Fitting a nanobody to a charged helical surface

A protein surface rich in charged side chains is an awkward one to recognize. Its polar groups are comfortable in water, so a binder must replace the hydrogen bonds it displaces while covering whatever nonpolar patches lie between them. The target here, a DUF4219 domain-containing protein from Amygdaloideae, presented such a surface, built from helices and loops. The binder was a nanobody of 115 residues.

Target sequence: MTDTVVPSLIVHKLLNQNNYEVWSSRVKTYLLAKDLWDIVEATTEPPKREDGEVEYKAWRKSNAEALHFIRISCGEDTFSFIRGTSTAKVAWDILAEKLKPAEASQATGTGMCTFALSI

Starting nanobody: EVQLVESGGGLVQAGESLRLSCAASGSISGGSIWGWYRQPPGKQREGVAAIRNVITQSYAESVKGRFAISKANAKNTVYLQMNSLRPEDTAVYYCKVYDGGEKYWGQGTQVTVSS

Here is the predicted structure of the unmutated complex.
């Protein structure tokens, strides 16, 4: 029972080994509301400096804001996975890789196994 | 197809203000970055300002404090408010949209600042 106090505009429970699905849903919703989710999802290439100096500068500001929010939403152990990252996308992808429950079980035909933590 | 149409250019005297508009037609994603560029006579095109959203804008150092970029999402339009204009701000001003690796340019609008 180790709830860490978070700032008033952030999820009330920091990311840990057991809450990735709820955490990611809540953080994604916030990033959508702030028009930052596209930075994290990054399905297309972000602008590089040679694509336009002013666009790159605007992207860099948004990336820093998204990355900051992800970082402050992590507990100490989970923050260590992303400490050295410089893009929100890379940070998000690392957390998903490390913490998202795998579909490694052979539980077929029921989505309940993917939602159950009893296994 | 995305088309960008600039308006609001003209001839003004130093110290005056102008507001440029750029209206887009076509589908532009919510993650797009809208920008203004300018090409002074005999010089290369240079970045002036960009906006991603109401919180996030960027400016060239030469225009900080004098120019302000804004966006009206409901009108699919970006603006450039240009205050305290100087003769060196004389240029063709271009609207640009960066959307997922694609770059769209307007045809430009002339701004001439006389002393």
């Amino acid at each position: 029972m180790t709830d860490t106090v978070v700032p008033s505009l952030i999820v009330h429970k920091l990311l840990n080994q057991n809450n990735y699905e709820v955490w990611s849903s809540r953080v994604k919703t916030y990033l959508l509301a702030k028009d930052l989710w596209d930075i994290v999802e990054a399905t297309t290439e972000p602008p590089k400096r040679e694509d336009g100096e002013v666009e790159y500068k605007a992207w860099r500001k948004s990336n820093a804001e998204a990355l900051h929010f992800i970082r402050i939403s992590c507990g100490e152990d989970t923050f260590s996975f992303i400490r050295g990252t410089s893009t929100a996308k890379v940070a998000w992808d690392i957390l998903a890789e490390k913490l998202k429950p795998a579909e490694a079980s052979q539980a077929t035909g029921t989505g309940m196994c993917t939602f159950a933590l009893s296994i | 197809e995305v088309q960008l149409v600039e308006s609001g250019g003209g001839l003004v005297q130093a110290g005056e203000s102008l507001r440029l508009s750029c209206a887009a037609s076509g589908s532009i994603s919510g993650g797009s970055i809208w920008g203004w560029y300018r090409q002074p006579p005999g010089k290369q095109r240079e970045g002036v300002a960009a906006i991603r959203n109401v919180i996030t804008q960027s400016y060239a150092e030469s225009v900080k404090g004098r120019f302000a970029i804004s966006k009206a999402n409901a009108k699919n339009t970006v603006y450039l408010q240009m205050n305290s204009l100087r003769p060196e701000d004389t240029a063709v001003y271009y609207c640009k949209v960066y959307d997922g690796g694609e770059k769209y340019w307007g045809q430009g609008t002339q701004v001439t600042v006389s002393s």

All structures were computed, and every statement about binding rests on a prediction rather than a measurement. Residues are numbered sequentially along each chain, without an antibody numbering scheme. Each candidate was made from, and compared with, the best design so far, called the baseline. All changes were in the binder.

The first candidate carried p.Gly100Asp in CDR3, where the glycine only grazed target Thr44. The change was predicted to improve binding and entered the baseline. Asp100 packed against Thr44 and hydrogen-bonded to the backbone of target Glu45. These gains probably outweighed repulsion from the nearby Glu45 carboxylate.

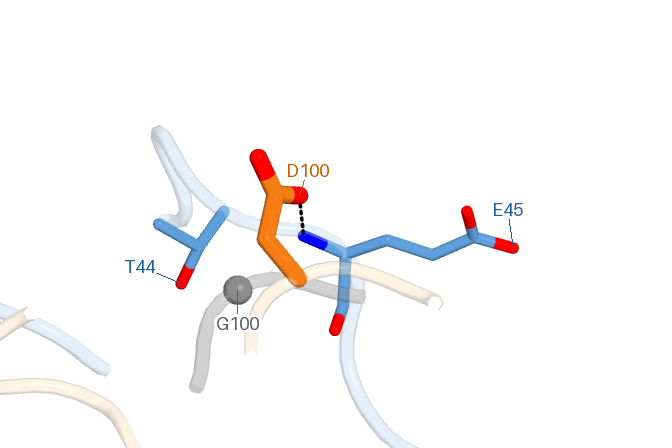
The p.Gly100Asp change beside target Thr44 and Glu45, with the old residue gray, the new one orange and target residues blue. Dashes in these pictures mark polar contacts in a single prediction; some don't hold up in repeat predictions, and the text doesn't count them.

The next candidate combined p.Ile33Val, p.Thr56Asp and p.Asp100Glu. Ile33 in CDR1 had rested on target Pro47, Glu55 and Trp59, Thr56 in CDR2 had touched target Lys61 and hydrogen-bonded to Ser62, and Asp100 had held the target loop. This form was predicted to grip far less tightly and was discarded. Val33 reached only Glu55, Asp56 sat near the like charge of target Glu65, and Glu100 lost the backbone hydrogen bond. Any of these could have contributed.

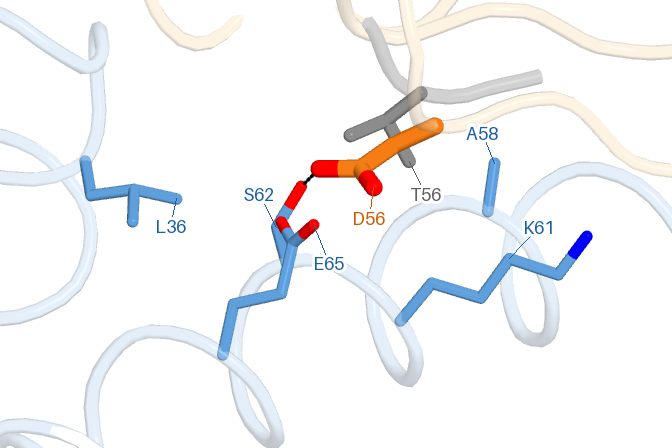
The p.Thr56Asp change beside target Lys61, Ser62 and Glu65.

The changes p.Trp34Phe, p.Asn53Thr and p.Ile55Thr came together. Trp34 in CDR1 had no steady contact, while in CDR2 Asn53 lay against target Asp35 and Ile55 brushed target Lys34. The set boosted predicted binding and was carried forward. Phe34 remained out of steady contact, Thr53 lightly touched the surface around Asp35, and Thr55 hydrogen-bonded to target Glu65. A hydroxyl suits a carboxylate better than a hydrocarbon does, but no change was tested alone.

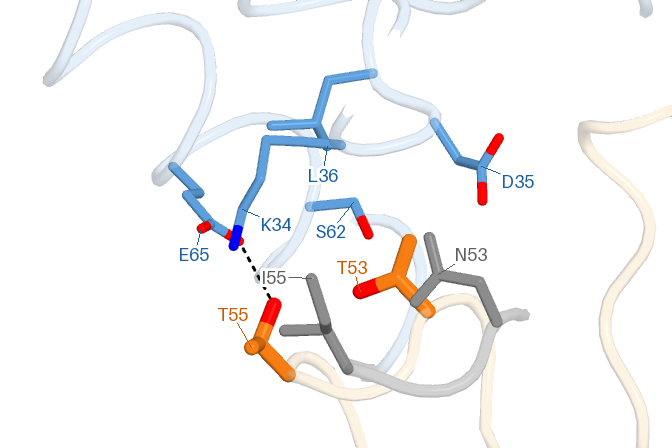
The p.Asn53Thr and p.Ile55Thr changes near target Lys34, Asp35 and Glu65.

Another candidate altered CDR2 with p.Thr56Arg, p.Ser58Asp and p.Tyr59Phe. Thr56 had contacted target Lys61 and Ser62. Ser58 had hydrogen-bonded to the backbone of target Val54 and packed on Val54, Lys57 and Ala58, while Tyr59 skimmed Val54. The modelled association was about as strong as in the baseline, which was retained. Arg56 formed a salt bridge with target Glu65, Asp58 paired with Lys57 and Lys61, and Phe59 brushed Lys57. These charge pairs may have been offset by lost backbone hydrogen bonds at binder positions 57 and 58, and by Arg56 approaching target Lys34.

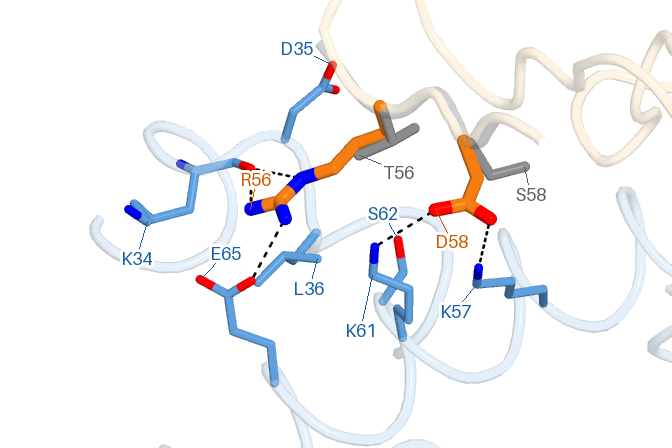
The p.Thr56Arg and p.Ser58Asp changes near target Lys34, Lys57, Lys61 and Glu65, with the old binder laid onto the new pose.

Next came p.Ala50Ile, p.Ser58Tyr and p.Asp100Asn. Ala50 in CDR2 had packed against target Val54 and Glu55, Ser58 against the same helix, and Asp100 against the Thr44 loop. Predicted binding fell sharply, and the candidate was dropped. No reliable arrangement of the complex emerged. Larger side chains at positions 50 and 58 may have crowded the helix, although the changes could not be separated.

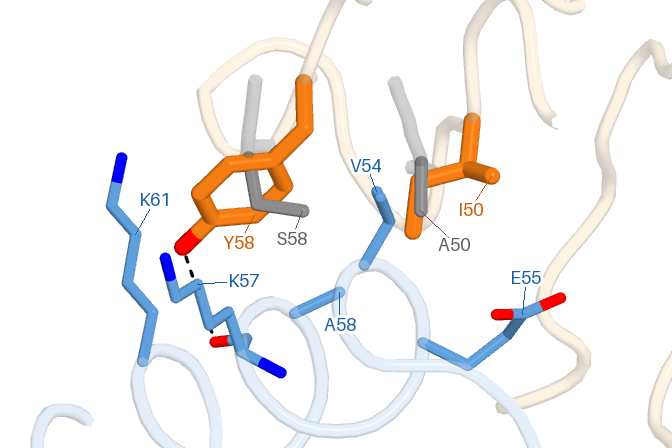
The p.Ser58Tyr and p.Ala50Ile changes beside target Val54, Glu55, Lys57 and Ala58.

A further combination was p.Arg52Leu, p.Ser58Arg and p.Tyr98His. Arg52 in CDR2 had formed a salt bridge with target Asp38, hydrogen-bonded to Ser62 and the Asp35 backbone, and packed on Ile39. Ser58 had bonded to the target's Val54 backbone, and Tyr98 in CDR3 had lain on target Pro46, Pro47 and Asp51. This form was expected to hold far less tightly and was set aside. Its placement was too uncertain to read contacts from, but leucine cannot supply arginine's polar bonds, and Arg58 would have faced the target's lysines.

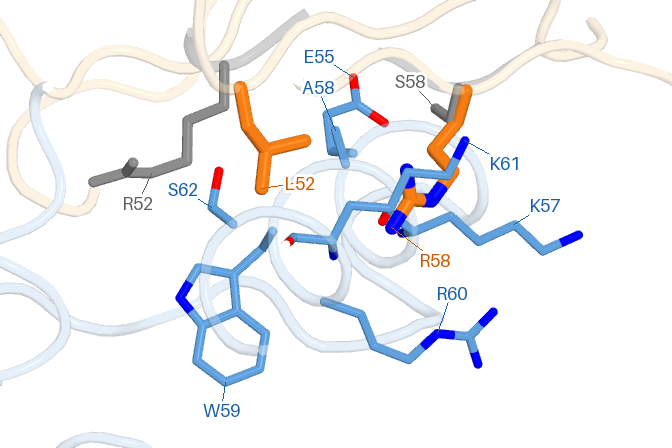
The p.Ser58Arg and p.Arg52Leu changes near target Lys57, Ala58, Lys61 and Ser62, with the variant laid onto the earlier pose.

The change p.Arg52Leu was then made alone, replacing the partner of target Asp35, Asp38, Ile39 and Ser62. It reduced predicted binding and was not kept. Leu52 packed on target Ile39, Ala58 and Ser62 but made no salt bridge or hydrogen bond. Nonpolar contact apparently could not substitute for the guanidinium group.

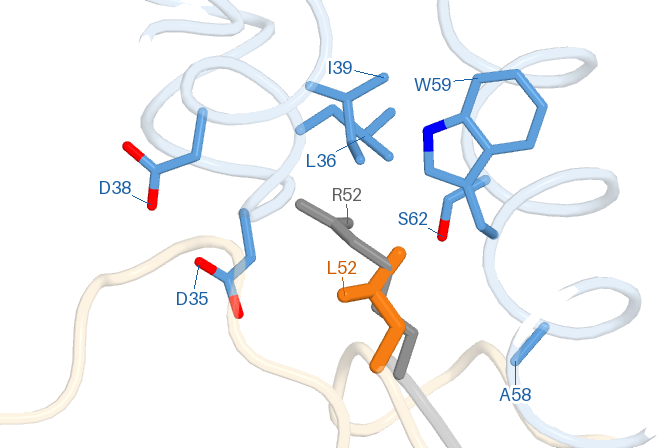
The p.Arg52Leu change among target Asp35, Asp38, Ile39 and Ser62.

The following candidate carried p.Gly31Pro, p.Thr53Ser and p.Ser58Leu. Gly31 in CDR1 had grazed target Asp38, Thr53 had lightly touched the region around target Asp35, and Ser58 had bonded to the target helix. The computed association was weaker, so the baseline stood. Pro31 packed on Asp38 and Ser53 on Asp35. Leu58 preserved the serine's packing but lost its hydrogen bond to the target's Val54 backbone, a plausible but unisolated cause.

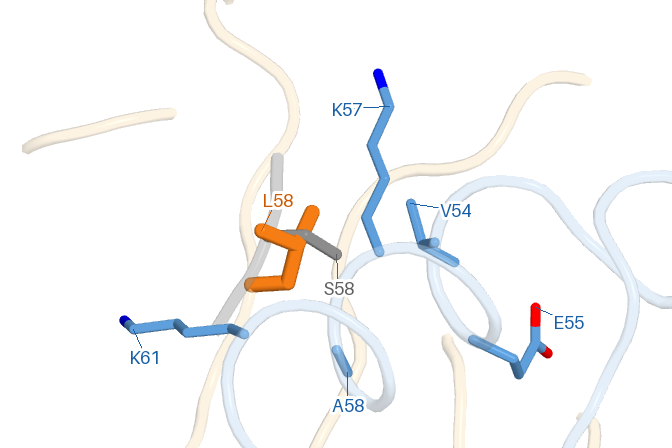
The p.Ser58Leu change beside target Val54, Lys57 and Ala58.

With p.Ala50Asp, a carboxylate replaced the methyl group that lay against target Val54 and Glu55. The predicted effect was a large loss of binding, and the change was rejected. The complex had no dependable pose. Burying a negative charge beside Glu55 would probably be costly, as would the added bulk.

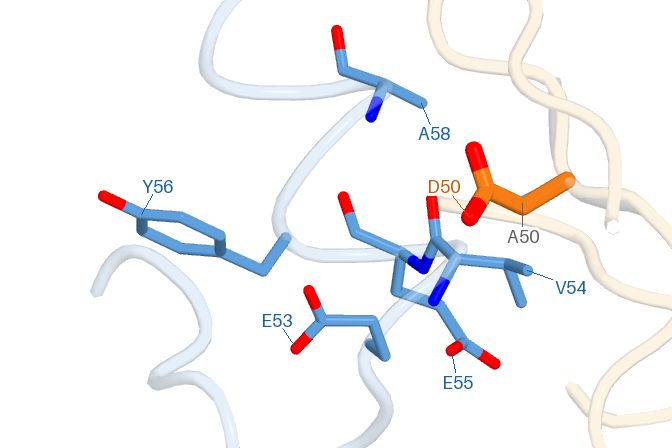
The p.Ala50Asp change near target Glu53, Val54 and Glu55, with the variant laid onto the earlier pose.

The change p.Ala50Gln put a neutral amide against the same target residues, Val54 and Glu55. This form was predicted to grip far less tightly and was discarded. Again the binder could not be placed with confidence. Charge alone therefore seemed insufficient to explain the aspartate result, and lack of room fitted aspartate, glutamine and the earlier isoleucine alike.

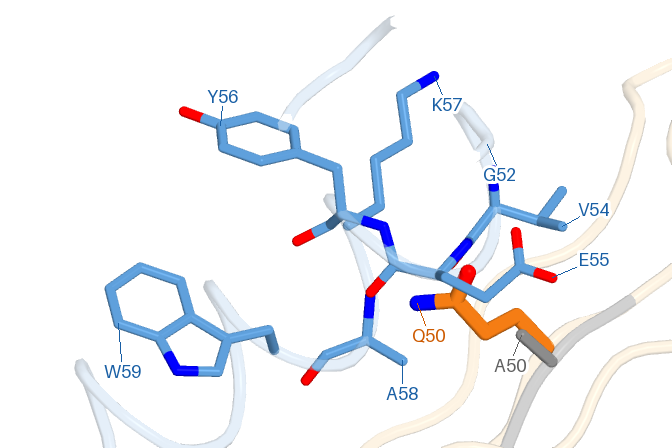
The p.Ala50Gln change near target Val54, Glu55 and Ala58, with the variant laid onto the earlier pose.

In CDR3, p.Gly101Asn replaced a residue that scarcely met target Glu45. It left predicted binding essentially unaltered and was not adopted. Asn101 packed on Glu45, and binder Asp100 no longer lay close to that charge, yet neither difference brought a clear benefit.

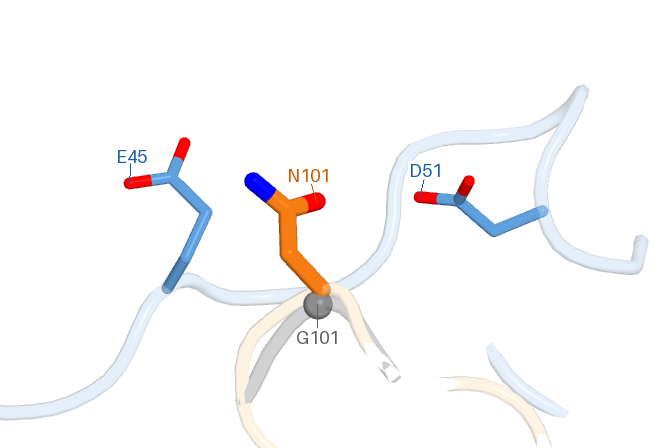
The p.Gly101Asn change near target Glu45 and Asp51.

The change p.Thr56Ala trimmed a side chain that packed on target Lys61 and Ser62 and hydrogen-bonded to the latter. The modelled association was stronger, and this candidate became the baseline. Ala56 retained only the packing on Ser62, so the contacts did not explain the gain. Removing a branched side chain may have let CDR2 settle more comfortably against the helix.

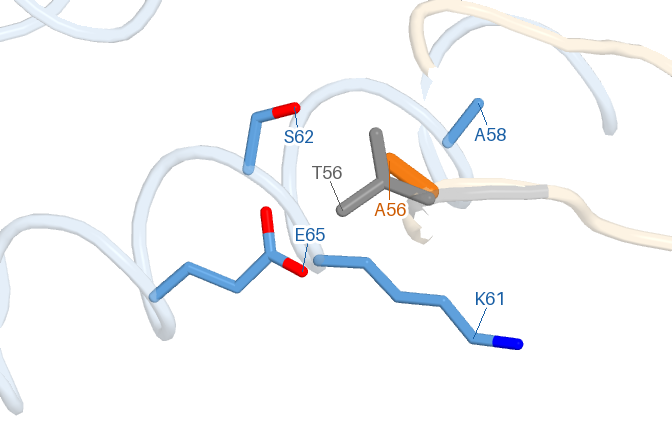
The p.Thr56Ala change beside target Ala58, Lys61 and Ser62.

Next, p.Lys96Ser shortened a CDR3 residue that formed a salt bridge with target Glu55 and a hydrogen bond to the Asp51 backbone. It did essentially nothing to predicted binding, and the lysine stayed. Ser96 hydrogen-bonded to Glu55, while binder Lys103 gave up its salt bridge with Asp51 and took over both polar roles of Lys96. That exchange probably cushioned the loss.

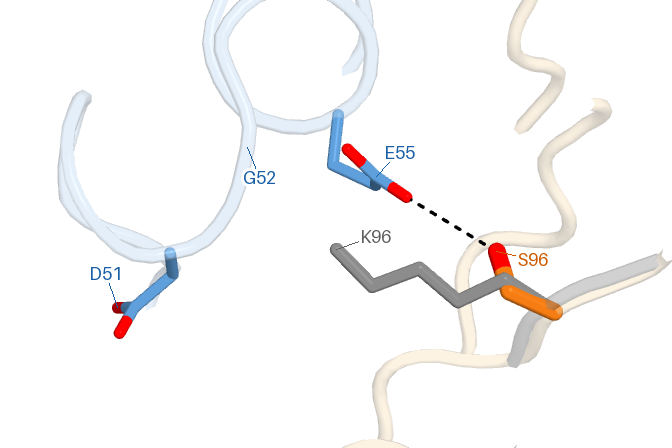
The p.Lys96Ser change near target Asp51, Gly52 and Glu55.

The change p.Gly101Ser revisited the glycine at the fringe of target Glu45. This form was expected to hold about as tightly as the baseline and was not retained. Ser101 also only skimmed Glu45, suggesting, as asparagine had, that this position contributed little.

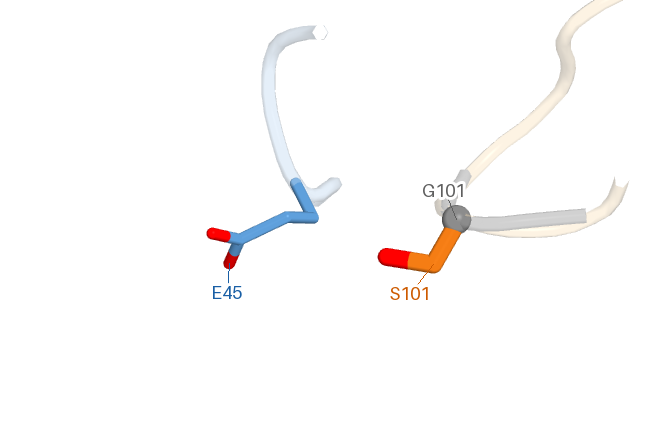
The p.Gly101Ser change beside target Glu45.

With p.Tyr98Phe, the binder gave up a hydroxyl from a residue that hydrogen-bonded to the backbone of target Glu45 and Pro46 and packed on Pro46, Pro47 and Asp51. Computed binding hardly changed, and tyrosine was kept. Phe98 preserved the packing without the hydrogen bonds, implying that the ring against the prolines mattered more than the hydroxyl.

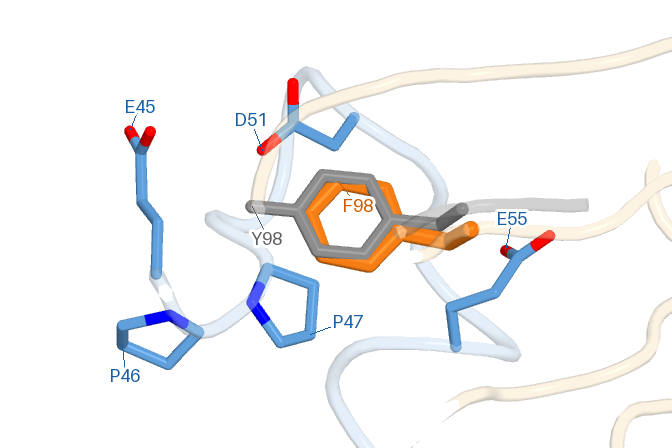
The p.Tyr98Phe change beside target Glu45, Pro46, Pro47 and Asp51.

The change p.Gln57Ile affected a CDR2 residue whose backbone hydrogen-bonded to target Lys61. The predicted association was about as strong as before, and the baseline remained. Ile57 made the same bond, which presumably depended little on the side chain.

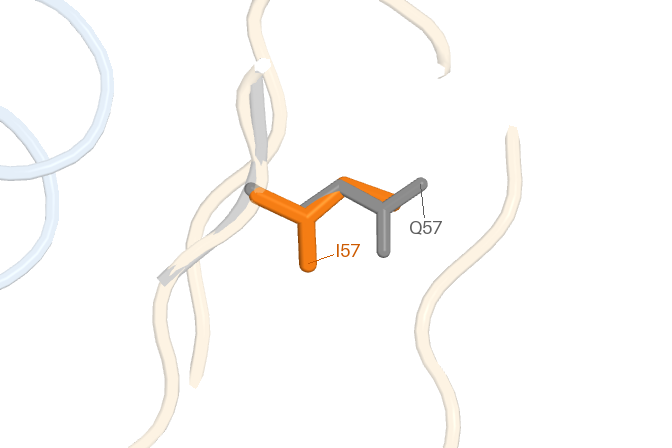
The p.Gln57Ile change, with no target residue close enough to be drawn.

Another candidate joined p.Ile33Leu, p.Arg52Thr and p.Asp100Tyr. Ile33 had covered target Pro47, Glu55 and Trp59, Arg52 had paired with target Asp38, and Asp100 had bonded to the target's Glu45 backbone. Together they greatly reduced predicted binding and were dropped. Leu33 missed Trp59, Thr52 kept a hydrogen bond to target Ser62 but lost Asp35 and Asp38, and Tyr100 merely packed on target Thr44. Removing the arginine probably contributed, given the earlier leucine result, but its share was unknown.

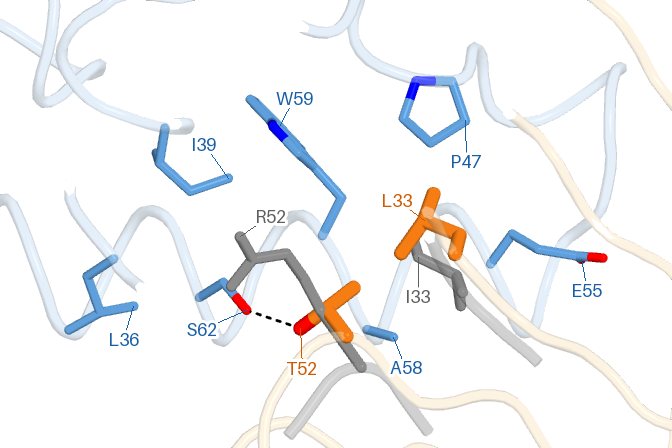
The p.Arg52Thr and p.Ile33Leu changes near target Ile39, Pro47, Trp59 and Ser62.

The change p.Ala56Ile enlarged the residue resting on target Ser62. This form was predicted to grip far less tightly and was rejected. Ile56 touched target Ala58, Lys61 and Ser62, but binder Ile33 lost target Trp59, and binder Thr55 lost its bond to target Glu65. A branched side chain probably wedged the surfaces apart, consistent with alanine outperforming threonine. The longer but flexible arginine, tolerated earlier alongside other changes, had reached toward other target residues.

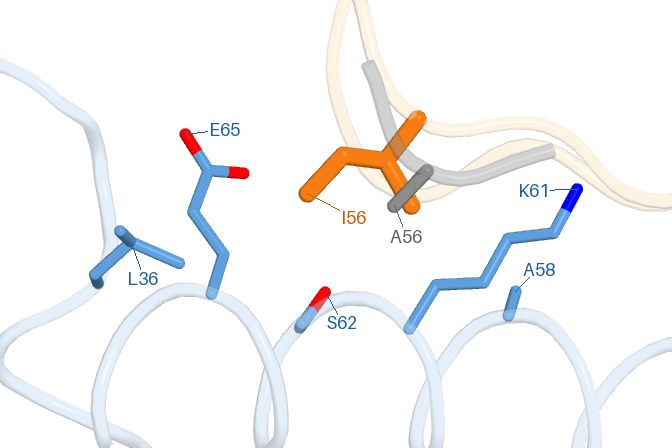
The p.Ala56Ile change beside target Ala58, Lys61, Ser62 and Glu65.

The best design overall carried p.Trp34Phe, p.Asn53Thr, p.Ile55Thr, p.Thr56Ala and p.Gly100Asp. Its interface was modelled with confidence, and it was predicted to bind far better than the starting nanobody.

Final nanobody: EVQLVESGGGLVQAGESLRLSCAASGSISGGSIFGWYRQPPGKQREGVAAIRTVTAQSYAESVKGRFAISKANAKNTVYLQMNSLRPEDTAVYYCKVYDDGEKYWGQGTQVTVSS

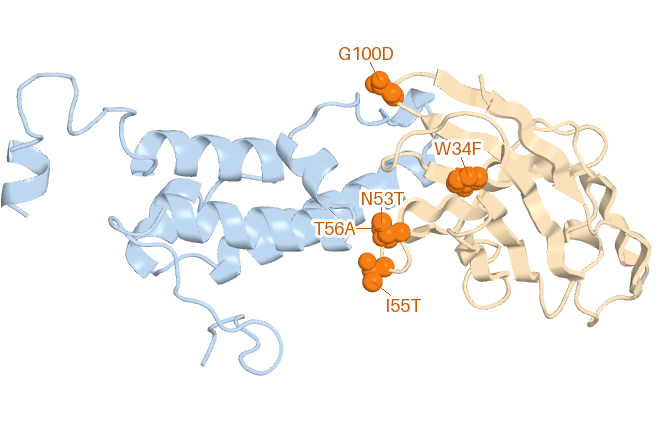
The whole final complex, with the target pale blue, the binder pale orange and side chains that differ from the start as orange spheres.

The predictions favored a binder that sat close to the target helix bearing Val54, Ala58 and Ser62, with alanine at binder positions 50 and 56. Larger residues at 50 and branched ones at 56 were the clearest things to avoid. Serine at 58, bonded to the helix backbone, and isoleucine at 33, reaching target Trp59, also appeared worth preserving, although both were changed only in combinations. Framework Tyr37 contacted target Val54 and Glu55 but was never varied.

Around this close fit, the predictions favored arginine at binder position 52 for target Asp35 and Asp38, and aspartate at 100 for the target's Glu45 backbone. They were also compatible with an aromatic ring at 98 on the target's prolines, a lysine from 96 or 103 near target Glu55 and, more tentatively, a hydroxyl at 55 for target Glu65. Binder positions 57 and 101 tolerated the substitutions tried. Added contacts did not by themselves improve predicted binding, and they were best avoided where they displaced those already holding the interface.